# Fitting a minibinder to an arginine-rich surface

Arginine poses a double problem for a binder: its charged tip needs polar partners, while its long stem and flat face offer surface to cover. This site, on an HTH hxlR-type domain-containing protein, presented several arginines across helix and loop. The starting design was a 94-residue minibinder.

Target sequence: MARDDTAWTDPGCPVARTIDVVGDRWSLLIVRDAMDGARSFTDFQQRTGIARNILADRLRKLTGHGLLAQIDAPSGRRKLYTLTEAGKDLFPVIVTLRQWGERHAFEPGEPHSVLVDAAGAPVPDLRPTAADGSPLTSDTTSVQRPA

Starting binder: ETKEEKNAAKMLIYLLGKYGVPFSLDIEYEDLLNVVYDMIEHDPDEMAKVLYGVESDFLKNKDDFVEEYGEESVELLTKALKELMEILEKVLNN

In silico complex, binder last:
């Protein structure tokens, strides 16, 4: 039985709800690796280095929140993990995390991985824009809470 | 997780630990089994050494496990070990 973990930190805030689901140290890295083709427990463990108990718990939580689905391996006994549509929708989040990290978490000239499209071109920056195409910033936006 | 599953996990974690495959007790039984199945597929030769030892020690101490954890819990682990050993033999023979 999956653990019931539905108490929201800030129930009216989509950002807070997202963090309640994937805001631990490992969840978004697991999602990243699932996007890169990781499917088995060992795939995730080798790529992330997460201790077995922690990884098992995180995979269970991501499955319980509907970001991963467990499926049977062709051999029939072990479980594999695949992204759901909700899990796949985290791709723009992964892209913007990458963009922030590239700008702020590397020394000048320090090498890092590059996200490329099918033609090998770097993926352009993802930035919020208004309907007229002009850029939006935190200075030009506000949050409206429900009544 | 049932009481029987929790007890089966305790027995399996104890036995796996004796053969160099440690877990802490906060893993759920279903997750524990899934990890062991995945380890069999990844490294069947190493897991053969581990699981033959685990099965031997389980059978040797079965009466003590029944006394401590009850027959229902021991039956659950017996079934699980049988399935694990079947998968191990299948993988080793491929």
């Amino acid at each position: 039985m999956a653990r019931d973990d539905t108490a929201w930190t800030d129930p009216g805030c989509p950002v807070a709800r997202t963090i309640d689901v994937v805001g631990d140290r490992w969840s978004l890295l697991i999602v990243r690796d699932a996007m890169d083709g990781a499917r088995s427990f060992t795939d995730f463990q080798q790529r992330t280095g997460i201790a077995r108990n922690i990884l098992a718990d995180r995979l269970r939580k991501l499955t319980g929140h509907g970001l991963l689905a467990q499926i049977d391996a062709p051999s029939g006994r072990r479980k594999l993990y695949t992204l759901t549509e909700a899990g796949k929708d985290l791709f723009p989040v992964i892209v913007t995390l990458r963009q922030w990290g590239e700008r702020h978490a590397f020394e000048p000239g320090e090498p890092h991985s590059v996200l490329v499209d099918a033609a090998g071109a770097p993926v352009p920056d993802l930035r919020p824009t208004a309907a007229d195409g002009s850029p939006l910033t935190s200075d030009t936006t506000s949050v409206q809470r429900p009544a | 997780e049932t009481k029987e599953e929790k007890n089966a996990a305790k027995m399996l974690i104890y036995l796996l630990g004796k053969y160099g495959v440690p877990f802490s007790l906060d893993i759920e039984y279903e997750d524990l089994l899934n990890v062991v199945y995945d380890m069999i597929e990844h490294d069947p030769d190493e897991m053969a050494k581990v699981l033959y030892g685990v099965e031997s020690d389980f059978l040797k101490n079965k009466d003590d496990f029944v006394e401590e954890y009850g027959e229902e819990s021991v039956e659950l682990l017996t079934k699980a070990l049988k399935e694990l050993m079947e998968i191990l033999e299948k993988v080793l023979n491929n």

All structures and outcomes here were predicted by computation, and none was measured. Each variant was compared with the reference, meaning the best design up to that point.

## 1. E41R

Binder Glu41, in helix 2, had no assignable contacts because the starting design could not be placed reliably on the target. E41R was flagged as a possible affinity loss. The variant's placement was also uncertain, though an added positive charge may have been unwelcome near the target's arginines.

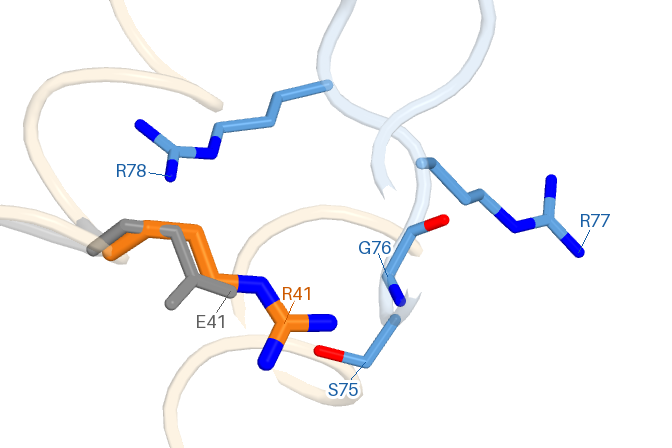
E41R, with the old side chain in gray, the new one in orange, and target Ser75, Gly76, Arg77 and Arg78 in blue. These views use one predicted model apiece and draw its polar contacts as dashes; the discussion ignores those that don't recur across predictions.

## 2. S24N

Binder Ser24 lay in a loop, with no known partner. Compared with the reference, the binder carrying S24N showed essentially no change in predicted affinity. No dependable binding geometry emerged.

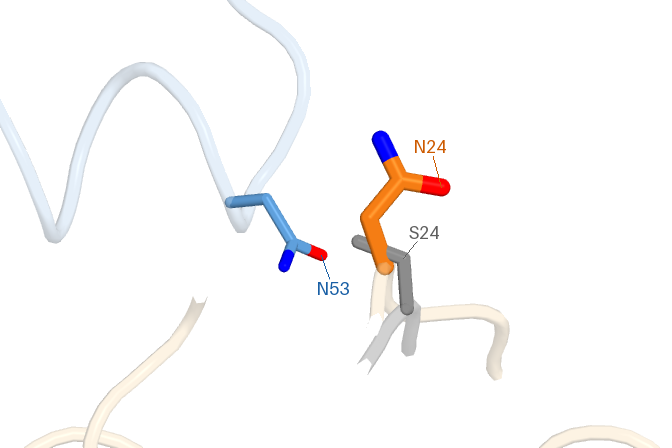
S24N with target Asn53.

## 3. E41D

This substitution shortened binder Glu41, whose contacts remained unknown. The variant's affinity was estimated to be close to that of the reference. Its placement stayed unresolved, but the contrast with E41R suggested that charge mattered more here than reach.

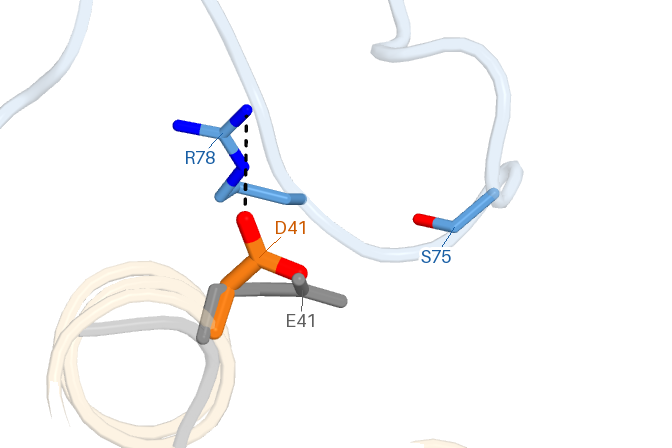
E41D with target Ser75 and Arg78.

## 4. E28W, D31W, D38Q

Binder Glu28 sat in a loop and Asp31 and Asp38 in helix 2, all without established contacts. The set was flagged for a possible loss of affinity. No trustworthy complex resulted, but removing these acids plausibly weakened attraction to the basic site.

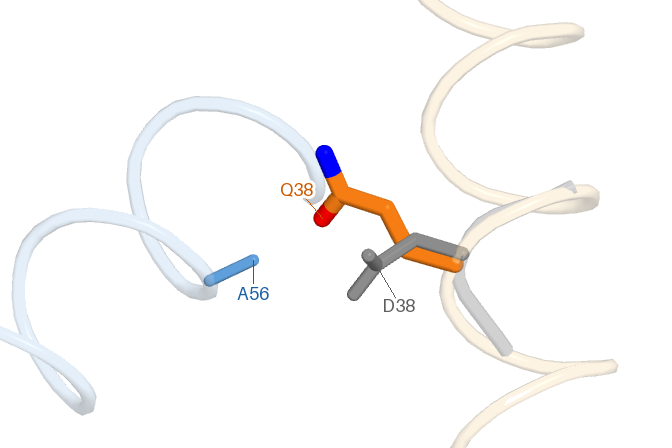
D38Q with target Ala56, the old binder laid onto the new pose.

## 5. Y37N, I87D

Neither binder Tyr37 in helix 2 nor Ile87 in helix 4 had a defined partner. Against the reference, this variant showed a predicted gain in affinity, and both substitutions were carried forward.

A credible complex appeared. Binder Asn37 rested against target Arg78, while binder Asp87 contacted target Arg77 and formed a salt bridge with it. That charge pair may have anchored the binder, although neither substitution was tested alone.

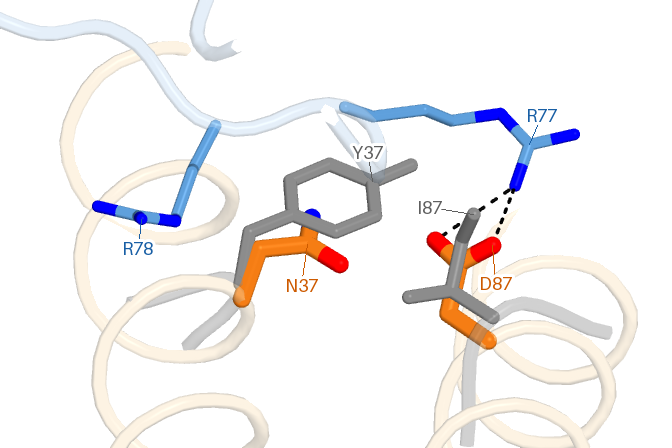
Y37N and I87D with target Arg77 and Arg78.

## 6. E28N, D38H, E41K

Binder Glu28 had touched target Arg60, and binder Glu41 target Arg78. Binder Asp38 had lain against target Phe41, paired with Arg78, and hydrogen-bonded to the backbone and side chain of Thr42.

The variant's affinity was estimated to be far below that of the reference. It lost its defined placement, probably because neutral or positive groups replaced acids facing arginines.

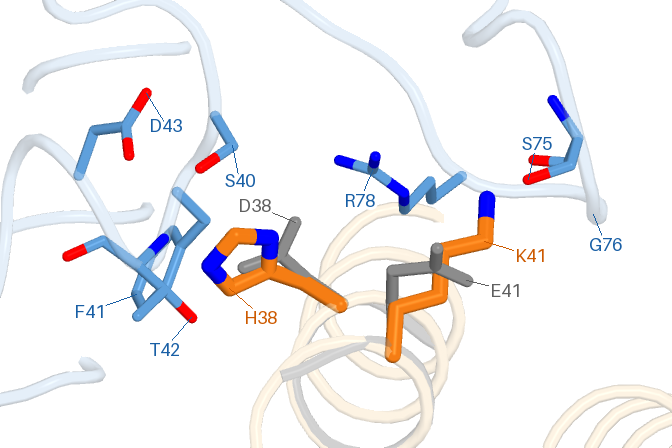
D38H and E41K laid onto the earlier design's pose, with target residues including Phe41, Thr42, Ser75 and Arg78.

## 7. N34S, D38E

In helix 2, binder Asn34 had hydrogen-bonded to the backbone of target Lys79, while binder Asp38 engaged target Phe41, Thr42 and Arg78. The pair was flagged for a possible large affinity loss. The complex became uncertain even though charge was preserved, suggesting that one or both positions needed an exact side-chain length.

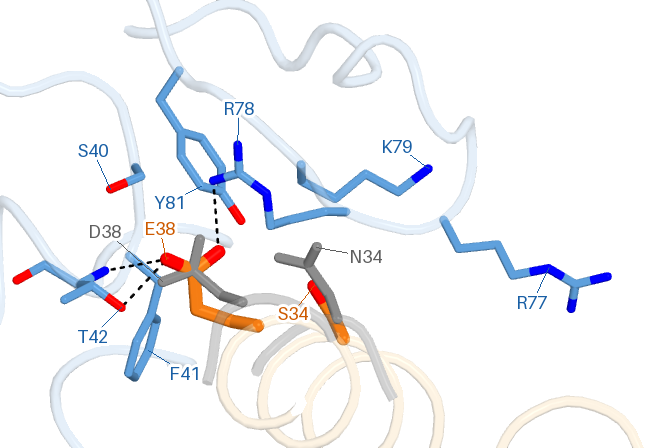
D38E and N34S with target residues including Phe41, Thr42, Arg78 and Lys79.

## 8. V35F, N37Q, M39Y

Binder Val35, Asn37 and Met39, all in helix 2, had contacted target Phe41, Arg78 and Arg52, respectively. Relative to the reference, the variant showed a large loss of computed affinity. No reliable arrangement remained. Each substitution added bulk, which may have crowded the helix against the target.

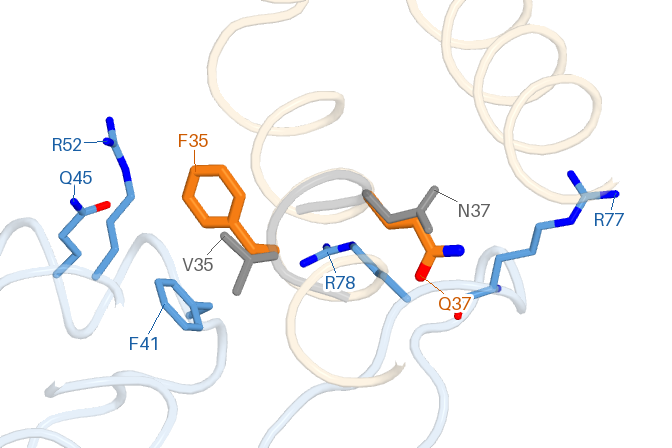
V35F and N37Q with target Phe41, Gln45, Arg52, Arg77 and Arg78.

## 9. F23Q, M39Q

Binder loop residue Phe23 had leaned on target Arg52 and Asn53, and binder Met39 on the same arginine. Affinity was estimated to be much lower than the reference's. The variant could not be positioned with confidence, perhaps because glutamines covered the arginine less well than nonpolar side chains did.

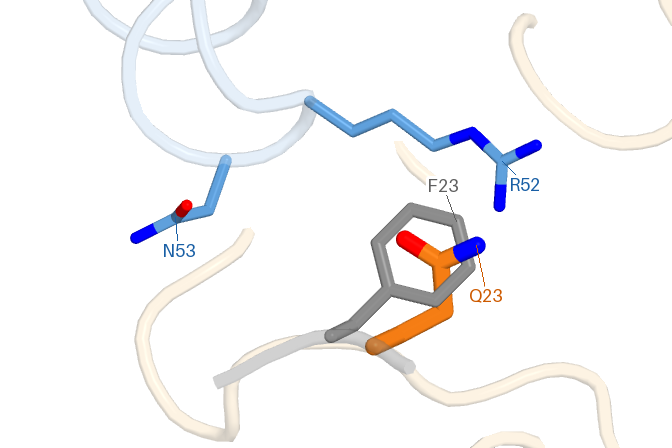
F23Q with target Arg52 and Asn53.

## 10. D26T, D31Q, E83S

Binder loop residue Asp26 had hydrogen-bonded to target Asn53, and binder Asp31 had formed a salt bridge with target Arg60. In helix 4, binder Glu83 had touched target Arg77.

The set was flagged for a possible steep drop in affinity. The binding geometry became unresolved, plausibly because acidic partners were removed across the interface at once.

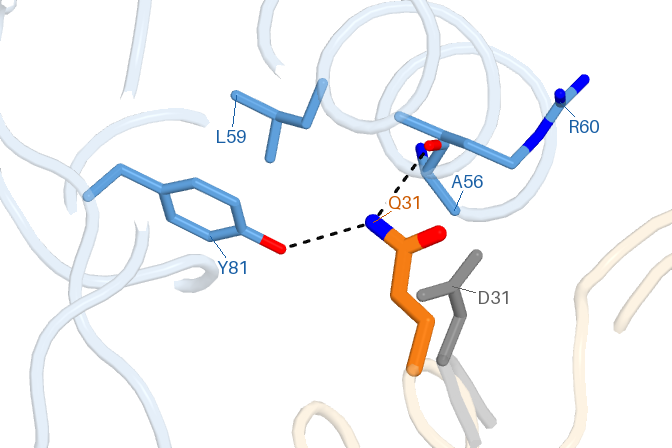
D31Q with target Ala56, Leu59, Arg60 and Tyr81.

## 11. E67K

Binder Glu67, in helix 3, had made no persistent contact with the target. Compared with the reference, the binder carrying E67K showed a predicted affinity gain and became the new reference. The lysine found no lasting partner either, so the contacts did not explain the gain.

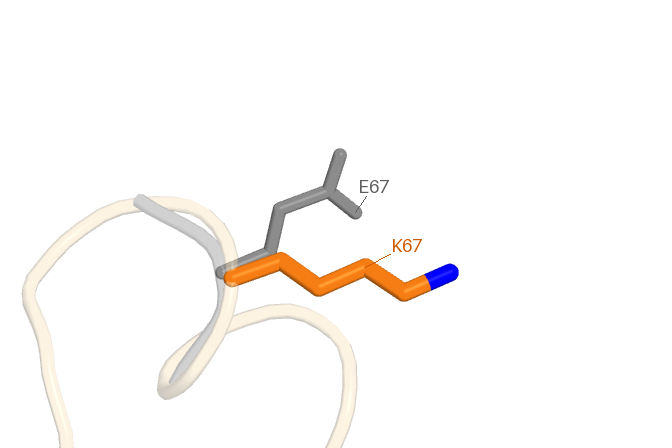
E67K, with no target residue near enough to draw.

## 12. V21K, D26E, E83F

Binder loop residue Val21 had grazed target Arg52, and binder Asp26 had hydrogen-bonded to target Asn53. Binder Glu83 had rested on target Arg77 and offered it a backbone hydrogen bond.

The variant's affinity was estimated to be far lower than that of the reference. Its contacts could not be assigned. A lysine near an arginine, an overlong acid at position 26 and a missing acid at 83 were all possible causes.

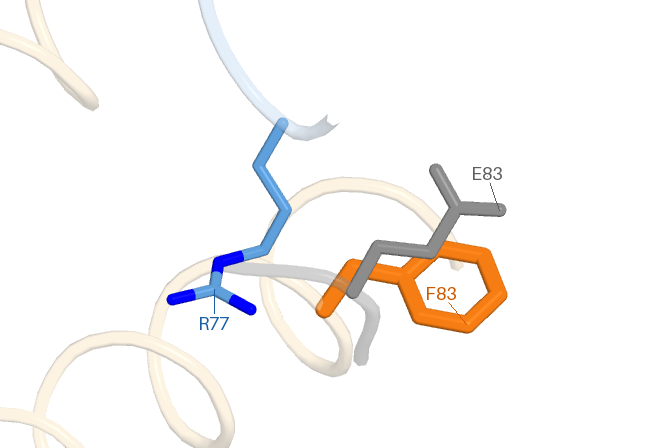
E83F with target Arg77.

## 13. S24G, N37Y, D43Q

Binder Ser24 had hydrogen-bonded to target Asn53 through both backbone and side chain. Binder Asn37 had touched target Arg77 and Arg78, while binder loop residue Asp43 had no regular partner. The set was flagged for a possible large affinity gain and was carried forward.

Binder Gly24 kept the backbone bond, and the restored Tyr37 lay against both arginines, while Gln43 stayed unengaged. Elsewhere, binder Asp87 gained a hydrogen bond to the backbone of target Arg77, and binder Phe23 lost touch with target Asn53.

The aromatic ring may have covered the arginines better, or glycine may have eased the loop's shape, but their effects were not separated. The result also hinted that removing tyrosine had not driven the gain in variant 5.

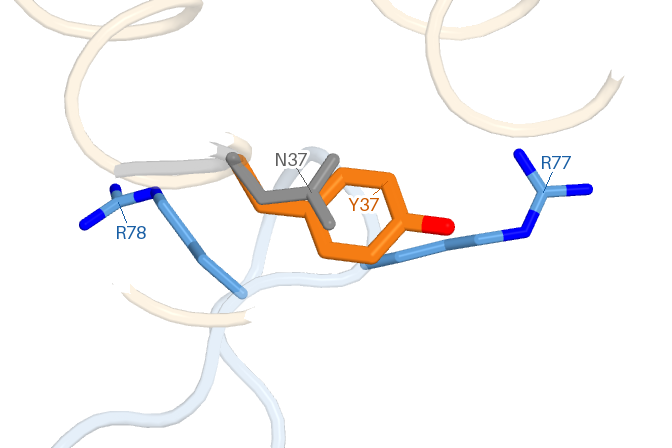
N37Y with target Arg77 and Arg78.

## 14. F23A, L25M, Y37F

Binder Phe23 had covered target Arg52, binder Leu25 had brushed target Asn53, and binder Tyr37 had met target Arg77 and Arg78. Against the reference, the variant showed a large loss of modelled affinity.

Binder Phe37 still met both arginines, but Ala23 only skimmed target Arg52 and Asn53, and binder Met25 held no contact. Binder Gly24 and Asp26 lost their hydrogen bonds to target Asn53, and binder Glu30 its salt bridge to target Arg60. Binder Met39 gained contact with target Arg52, and binder Glu83 a salt bridge to target Arg77. Losing the ring at position 23 may have loosened the loop, though a role for the tyrosine hydroxyl could not be excluded.

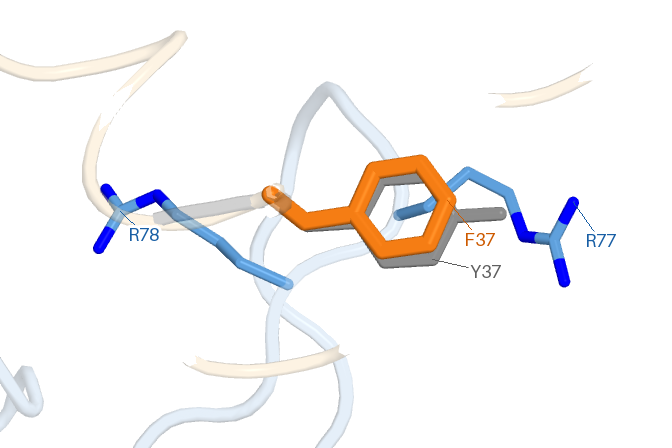
Y37F with target Arg77 and Arg78.

## 15. H42E

Binder His42, in helix 2, had sat against target Thr42. The H42E variant's affinity was estimated to be lower than that of the reference.

The glutamate kept that contact and added a salt bridge to target Arg78. Binder Glu83 traded its backbone hydrogen bond to target Arg77 for a salt bridge, while binder Asp87 lost its own bridge to that arginine. Binder Glu41 also lost a hydrogen bond to target Ser75. The extra acid seemed to disturb a network already well supplied with carboxylates.

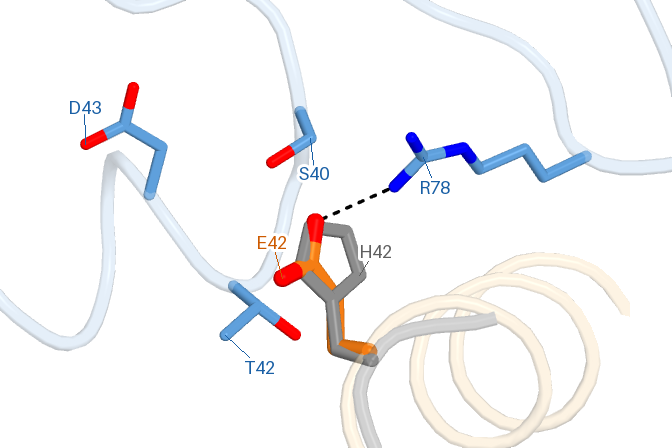
H42E with target Ser40, Thr42, Asp43 and Arg78.

## 16. E28D, V35A, Y37R

Binder Glu28 had contacted target Arg60, binder Val35 target Phe41, and binder Tyr37 target Arg77 and Arg78. The set was flagged for a possible large affinity loss. No dependable complex remained. The shortened side chains may have fallen out of reach, and the new arginine may have repelled those of the target.

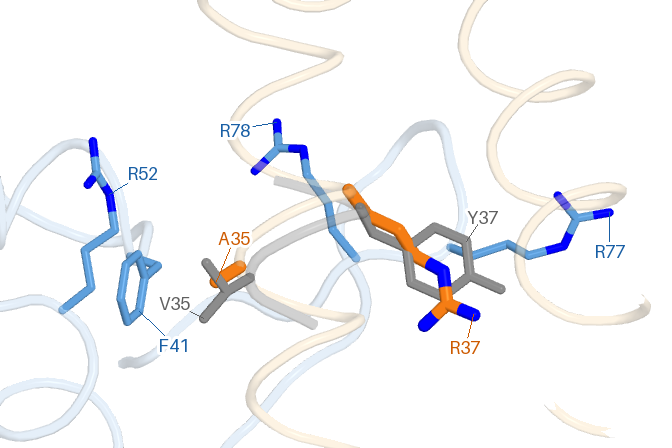
Y37R and V35A with target Phe41, Arg52, Arg77 and Arg78.

## The resulting design

Variant 13 was the best overall, with predicted affinity far above that of the start. It carried S24G, D43Q, E67K and I87D, position 37 having returned to tyrosine.

Final binder: ETKEEKNAAKMLIYLLGKYGVPFGLDIEYEDLLNVVYDMIEHQPDEMAKVLYGVESDFLKNKDDFVKEYGEESVELLTKALKELMEDLEKVLNN

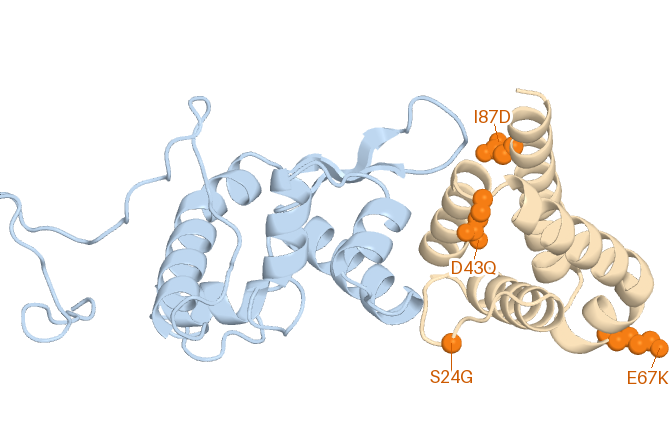
The final complex, with the target in pale blue, the binder in pale orange, and side chains that differ from the start as orange spheres.

The predictions favored well-placed acids around the target's arginines: binder Glu28, Glu30 and Asp31 at target Arg60, binder Asp38 and Glu41 at target Arg78, and binder Glu83, Glu86 and Asp87 at target Arg77. They also favored short polar side chains for hydrogen bonding, with binder Asp26, Asn34 and Asp38 meeting target Asn53, the Lys79 backbone and Thr42, respectively. The backbones of binder Pro22 and Gly24 held target Arg52 and Asn53.

For packing, the preferred design placed aromatic binder Phe23 on target Arg52 and binder Tyr37 on target Arg77 and Arg78. Compact binder Val35 met target Phe41, and binder His42 met target Thr42.

Most of these preferences were inferred from grouped substitutions. Within that limit, the predictions favored keeping the interface acids and the loop's aromatic ring, and avoiding positive charges facing the arginines, size changes at closely fitted positions, and an extra acid at binder position 42.